User: The target is a STAS/SEC14 domain-containing protein from Hymenobacter.

Target sequence: MIDNTIPDLSVQHDEALSLLRVEWASGEDIRTFRKSAEQLLELARRLEVRHMLLDMNSFPDISVYDQVWLGINWMPGLVKLPLERVVLAINRRRVHNQLAIDSLIAMSRPFIKFDIQYFLTATPGLHWLCDFSDRLPALLAEWRAVYGPELPDTSHLLSEPEALYLPGL

Starting minibinder: KKKKKDDDDEDDEKEEWLKELVQNSDQYIKYIKQLMKAQKKKRKNKKDDDDDDDDDDDEIEKEQEKEAEKFLKKLDKLKKELKKKKQ

The two are predicted to dock like this:
Amino acid sequence: MIDNTIPDLSVQHDEALSLLRVEWASGEDIRTFRKSAEQLLELARRLEVRHMLLDMNSFPDISVYDQVWLGINWMPGLVKLPLERVVLAINRRRVHNQLAIDSLIAMSRPFIKFDIQYFLTATPGLHWLCDFSDRLPALLAEWRAVYGPELPDTSHLLSEPEALYLPGL
Amino acid sequence: KKKKKDDDDEDDEKEEWLKELVQNSDQYIKYIKQLMKAQKKKRKNKKDDDDDDDDDDDEIEKEQEKEAEKFLKKLDKLKKELKKKKQ
């Protein structure tokens, strides 16, 4: 089910999987980031989320001040959630954000009671997060229908036939 | 609406986290102080470079820097208090 209560975020919830999928939706406008981050924790707490995916690929480079704020004000709330697994979806080219996230995780490691895994994109992360649940195809289709950027099953861009058929290779 | 108590609870929760941070995460505190110092140097160099006025970004960054420095001072104070109590 799509959740529209936090304007800065694209959010999908599945009660059966105790899943929350989250992606930043406000582009370069981070003025309300801290409020939205707090709203996310309250949403996850109220829904008793156990499996969380944070897709960081669309989030701007995290400022040092937001890194401080996250470590001091946000991470305490995250580690108190009844989380069992967390995926951080982040592309390798996002070196700045990967370092920032690594630092937050390292700081919080003594308090973290859930499993964390990095993935480059959300889809493989969701499969790991939910043990390859039969519910995932429908959830992926629902997300695609509403949010668009991974819109059409990007088979045209990642198409096997074109990937397998490379003239000159 | 009046949940003044909620504001008090939030402050207590943050205080407990800060105490845990001071006791168990010295490397993180050093890392953050290093990042803050580097950011100050970067902003100083930009100021010397020119008189470019991106007013909104400068004011937001200055407010966020003050906030972060206030938190670091609070961490230093808590560190002193916890060492005194341990003595």
């Amino acid at each position: 089910m799509i959740d529209n209560t936090i304007p800065d975020l694209s959010v999908q919830h599945d009660e059966a999987l105790s899943l929350l999928r989250v992606e930043w939706a406000s582009g370069e406008d981070i003025r309300t980031f801290r409020k939205s981050a707090e709203q996310l924790l309250e949403l996850a707490r109220r829904l008793e989320v156990r499996h969380m995916l944070l897709d960081m690929n669309s989030f701007p480079d995290i400022s040092v001040y937001d890194q401080v704020w996250l470590g001091i004000n946000w991470m305490p709330g995250l580690v108190k959630l009844p989380l069992e697994r967390v995926v951080l979806a982040i592309n390798r080219r996002r070196v700045h954000n990967q370092l920032a996230i690594d630092s937050l995780i390292a700081m919080s490691r003594p308090f973290i009671k859930f499993d964390i895994q990095y993935f480059l994109t959300a889809t493989p992360g969701l499969h790991w997060l939910c043990d390859f649940s039969d519910r995932l195809p429908a959830l992926l289709a629902e997300w695609r229908a509403v949010y668009g950027p991974e819109l059409p099953d990007t088979s045209h861009l990642l198409s096997e036939p074109e990937a397998l058929y490379l003239p000159g290779l | 609406k009046k949940k003044k108590k909620d504001d008090d609870d939030e402050d207590d929760e943050k205080e407990e986290w800060l105490k845990e941070l001071v006791q168990n995460s010295d490397q993180y505190i050093k890392y953050i102080k290093q990042l803050m110092k580097a950011q100050k140097k970067k902003r100083k160099n930009k100021k010397d470079d020119d008189d470019d006025d991106d007013d909104d970004d400068d004011e937001i960054e200055k407010e966020q820097e003050k906030e972060a420095e206030k938190f670091l001072k609070k961490l230093d104070k808590l560190k002193k208090e916890l060492k005194k109590k341990k003595q």

All structures and binding effects here are model predictions, with no assay behind them.

The binder's Glu61 lies against target Tyr65 and hydrogen-bonds to it, while its Glu67 forms a salt bridge with target Arg34. What are E61L and E67L together likely to do to binding?

Expert: Likely diminish it greatly. The mutant cannot be placed reliably on the target, so its contacts are unknown. Leucine offers neither charge nor side-chain hydrogen bonds, which may matter here, but the two effects cannot be separated.

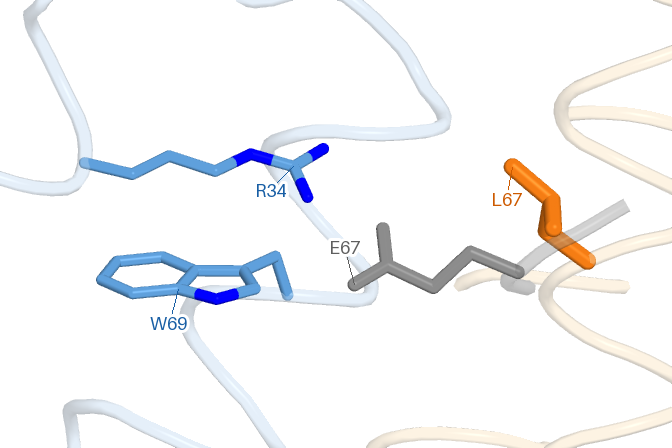
E67L overlaid on the earlier pose near target Arg34 and Trp69, with the old side chain gray, the new one orange and target residues blue. These views use one predicted model apiece and draw its polar contacts as dashes; only those that persist from model to model count as bonds in the text.

User: Binder Met36 and Glu65 both touch target Tyr65. If we make M36V and E65L, do we lose affinity?

Expert: No, predicted affinity is kept. Leu65 still meets Tyr65, and Val36 shifts to target Val64, which binder Gln39 stops touching. These exchanges seem to balance, and the starting design remains the current lead.

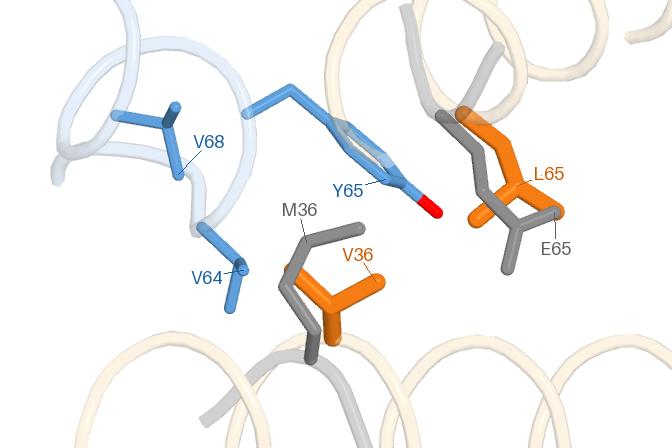
M36V and E65L beside target Val64, Tyr65 and Val68.

User: Binder Tyr31 rests against target Ser103, and Glu61 against target Tyr65. Sort Y31A with E61Q into one of three bins: stronger binder, weaker binder, or no change.

Expert: A much weaker binder, by prediction. No dependable bound arrangement emerges. Removing the aromatic ring, neutralizing the glutamate, or both could be responsible.

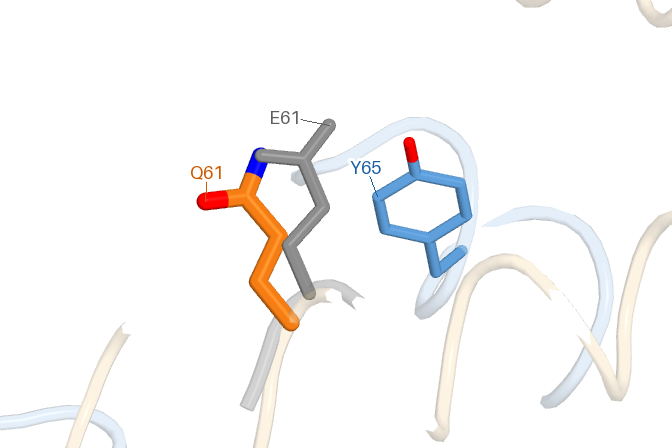
E61Q beside target Tyr65.

User: Binder Lys14 hydrogen-bonds to target Asn73, and binder Ala68 touches target Val68. What are K14T and A68V likely to do to binding?

Expert: Likely nothing. Thr14 makes no lasting contact, while the new valine reaches target Tyr65 as well as target Val68. Either the hydrogen bond matters little or the added packing offsets its loss.

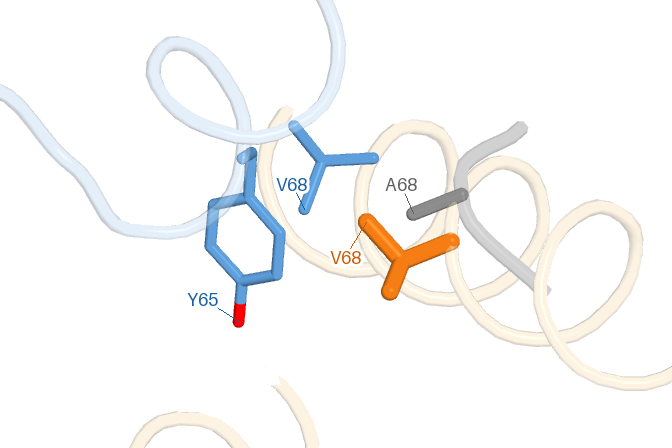
The binder's A68V beside target Tyr65 and Val68.

User: Binder Gln39 lies against target Val64 and Tyr65, sharing that tyrosine with Glu61. If we make Q39R and E61Q, do we lose affinity?

Expert: Yes, predicted affinity falls. Arg39 keeps both neighbors and binder Tyr31 gains a hydrogen bond to target Gln67, but Gln61 only grazes Tyr65. Looser contact with that ring or the shift toward positive charge may hurt, though neither substitution is tested alone.

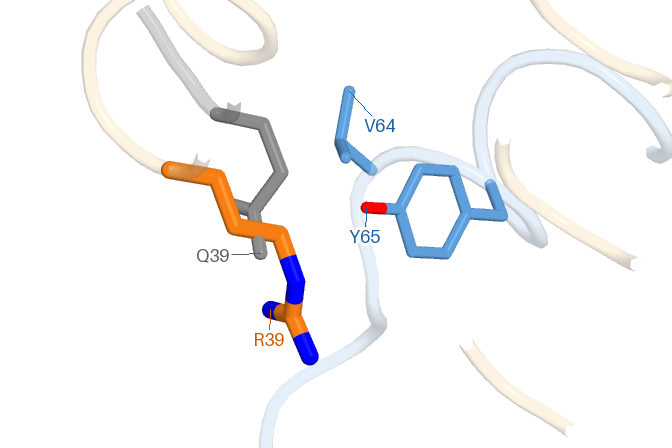
Q39R beside target Val64 and Tyr65.

User: Glu20, in the binder's first helix, leans on target Phe111. Is E20I a stronger binder, a weaker binder, or no change?

Expert: No change is predicted. Ile20 meets the same ring, and binder Tyr28 picks up target Leu104. Glutamate's carbon stem may already supply the packing this spot can use.

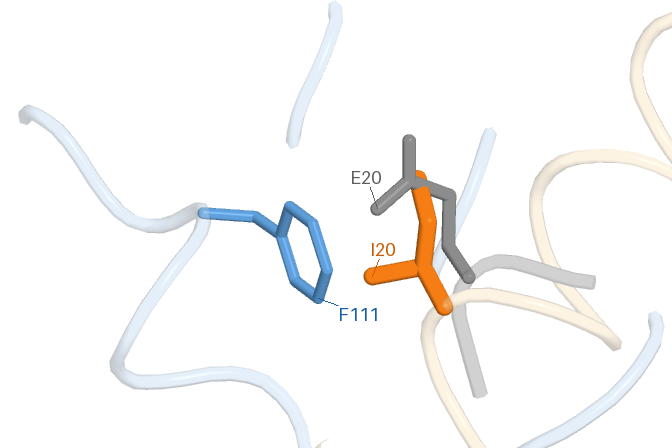
E20I beside target Phe111.

User: Leu35, in the binder's second helix, touches target Val64. What's L35H likely to do to binding?

Expert: Likely nothing. His35 still contacts Val64, suggesting that a polar ring can stand in for leucine. Elsewhere, binder Glu61 loses its hydrogen bond to target Tyr65 at no evident cost.

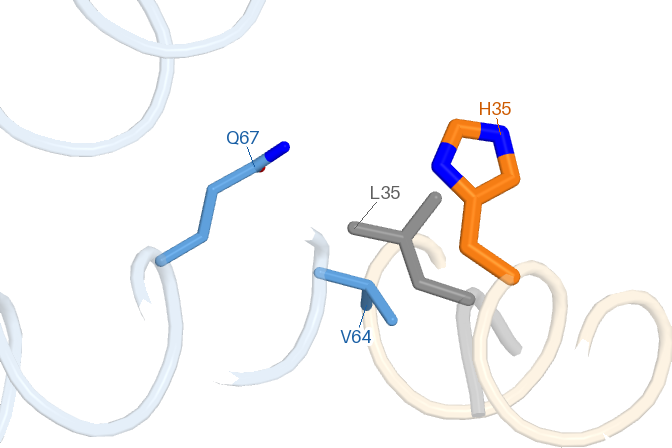
L35H beside target Val64 and Gln67.

User: Glu67, in the binder's third helix, pairs with target Arg34. If we make E67Y, do we lose affinity?

Expert: Yes, computed affinity falls. The mutant's placement is too uncertain to read contacts from. Tyrosine cannot match arginine with a negative charge, so the missing salt bridge is a plausible cause, consistent with the mutant containing E67L.

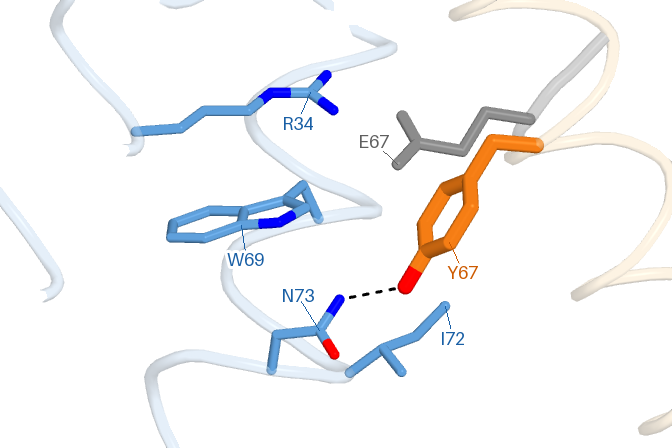
E67Y near target Arg34, Trp69, Ile72 and Asn73.

User: Binder Ala68 sits against target Val68. Which bin does A68Q belong in: stronger, weaker, or no change?

Expert: Far weaker in the predictions, with no trustworthy bound structure. Since valine is tolerated here alongside K14T, this spot probably accepts a compact nonpolar group but has trouble burying a longer, polar one.

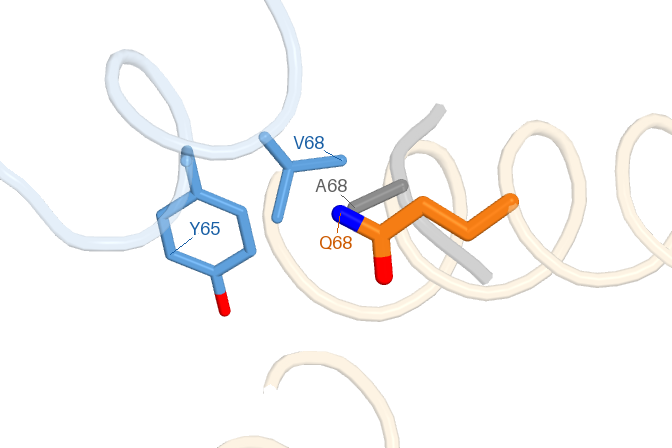
The binder's A68Q near target Tyr65 and Val68.

User: Tyr28, in the binder's second helix, hydrogen-bonds to the backbone of target Gln67 and touches target Met107. What's Y28W likely to do to binding?

Expert: Likely enhance it greatly. Trp28 gives up the backbone bond but spreads across target Val68, Gly71, Ser103, Leu104 and Met107, while binder Tyr31 gains a hydrogen bond to Gln67. The broader indole ring probably fills a largely nonpolar hollow, where glycine's lack of a side chain leaves room. This mutant becomes the current lead.

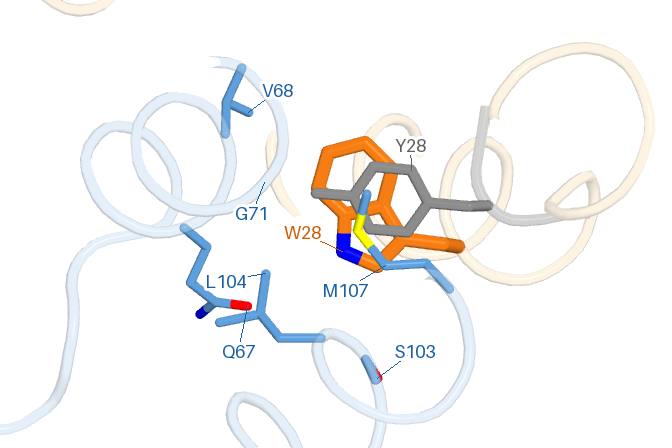
Y28W among target Gln67, Val68, Gly71, Ser103, Leu104 and Met107.

User: Asp51 sits in a binder loop without persistent target contact. If we add D51N to the current lead, do we lose affinity?

Expert: No, modelled affinity is kept. Asn51 also stays clear of the target, so the charge there probably matters little. The substitution is not carried forward.

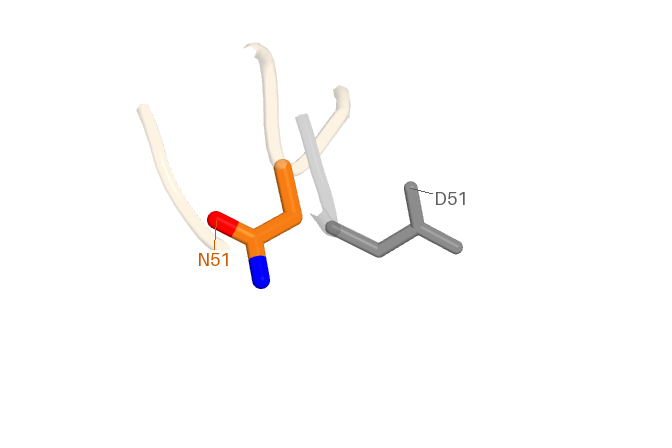
D51N with the earlier binder overlaid on the new pose and no target residue near enough to draw.

User: In the current lead, Glu20 touches target Pro110 and Phe111, and Ile32 touches target Val64 and Val68. Sort E20S with I32F: stronger, weaker, or no change?

Expert: A far weaker predicted binder. Ser20 retains only Phe111, and Phe32 now meets target Gln67, Val68 and Met107. Binder Trp17 loses Met107, while Trp28 loses target Val68 and Gly71. The phenyl ring may crowd the tryptophans off their partners, although E20S could share the blame.

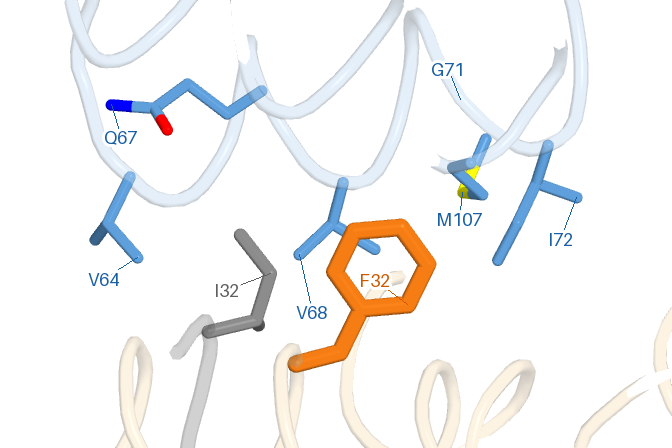
I32F among target Val64, Gln67, Val68, Gly71, Ile72 and Met107.

User: Binder Leu35 still rests on target Val64. What's L35Q likely to do to binding?

Expert: Likely nothing. Gln35 keeps that contact, though binder Tyr31 loses its hydrogen bond to target Gln67. As with histidine, polarity seems acceptable here, perhaps because the position is partly exposed.

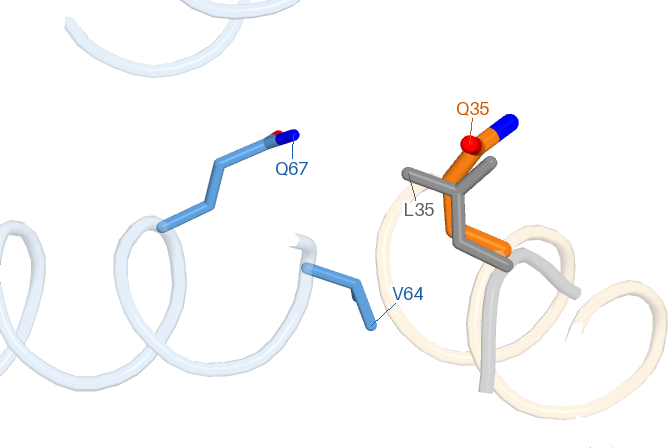
L35Q beside target Val64 and Gln67.

User: If we instead make L35F at that contact with target Val64, do we lose affinity?

Expert: Yes, affinity is expected to fall. Phe35 keeps Val64 and also reaches target His96, so the contacts alone do not explain the drop. It may be too bulky for a space that accepts leucine, histidine and glutamine.

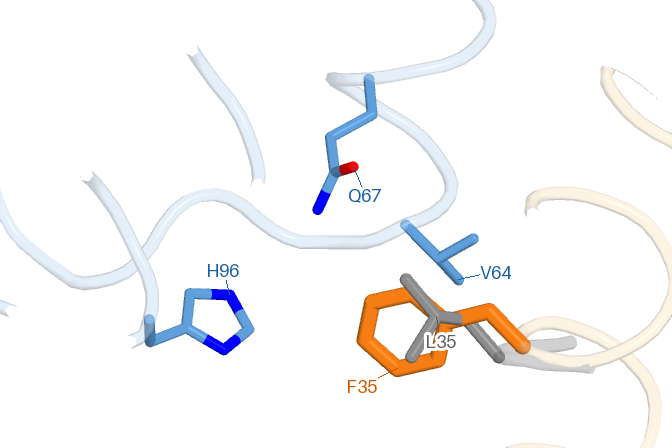
L35F beside target Val64, Gln67 and His96.

User: Binder Glu20 lies against target Pro110 and Phe111. Does E20Q go under stronger, weaker, or no change?

Expert: No change in predicted binding. Gln20 holds Phe111 and lets go of Pro110, suggesting that neither the charge nor the proline contact is essential. The current lead still carries only Y28W.

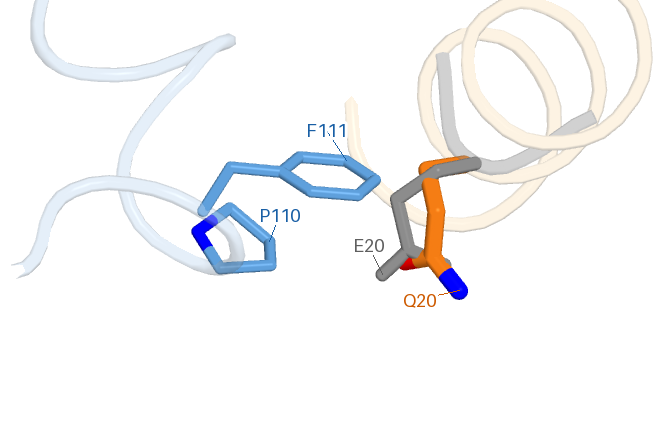
E20Q beside target Pro110 and Phe111.

User: Asn24, in the binder's first helix, has no stable target contact, and binder Met36 touches target Val64 and Tyr65. What are N24H and M36V likely to do to binding?

Expert: Likely enhance it. His24 reaches target Phe111, while Val36 only brushes target Val64, Tyr65 and Val68. Binder Trp17 and Trp28 gain contact with target Ile72, and binder Glu65 takes over from Glu61 in hydrogen-bonding to Tyr65. Binder Tyr31 loses its bond to target Gln67, and binder Phe71 leaves Val68.

The new ring contact may help, and the shorter valine may let the helices settle differently, but neither substitution is isolated. Both join the current lead.

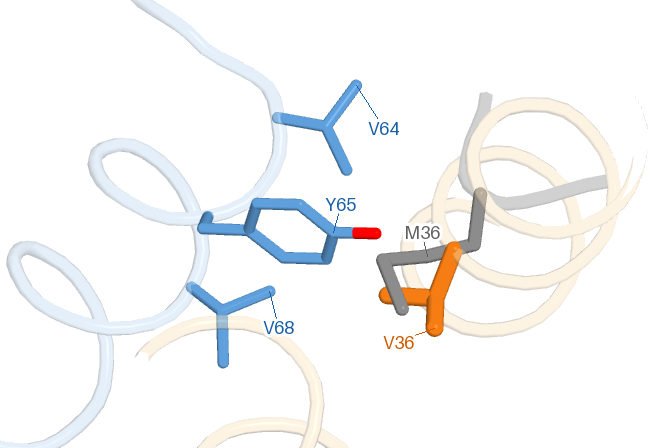
M36V beside target Val64, Tyr65 and Val68.

User: Which design is best overall?

Expert: The one carrying N24H, Y28W and M36V, which is predicted to bind far better than the start and has a confidently modelled interface.

Final sequence: KKKKKDDDDEDDEKEEWLKELVQHSDQWIKYIKQLVKAQKKKRKNKKDDDDDDDDDDDEIEKEQEKEAEKFLKKLDKLKKELKKKKQ

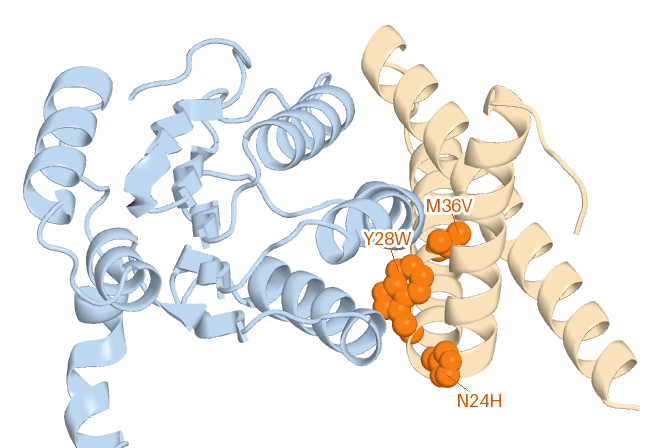
The final complex, with the target pale blue, the binder pale orange and side chains that differ from the start as orange spheres.

User: What does this target want from a binder?

Expert: The predictions favor broad aromatic packing on its nonpolar helical surface. The clearest case is binder Trp28, spanning target Val68, Gly71, Ile72, Ser103, Leu104 and Met107. Binder Trp17, never varied, covers the adjoining patch out to target Phe111, where His24 is favored in combination with Val36. They also favor keeping binder Glu67 opposite target Arg34 and a small nonpolar residue at binder position 68. Binder Tyr31, Ile32 and Glu61 look worth retaining, though that evidence comes only from paired substitutions.

Binder position 20 accepts glutamate, glutamine or isoleucine, and position 35 accepts leucine, histidine or glutamine. The predictions argue against removing the charge at 67, putting a long polar side chain at 68, and placing phenylalanine at 35 or, less certainly, at 32, where it appears to disturb the tryptophans.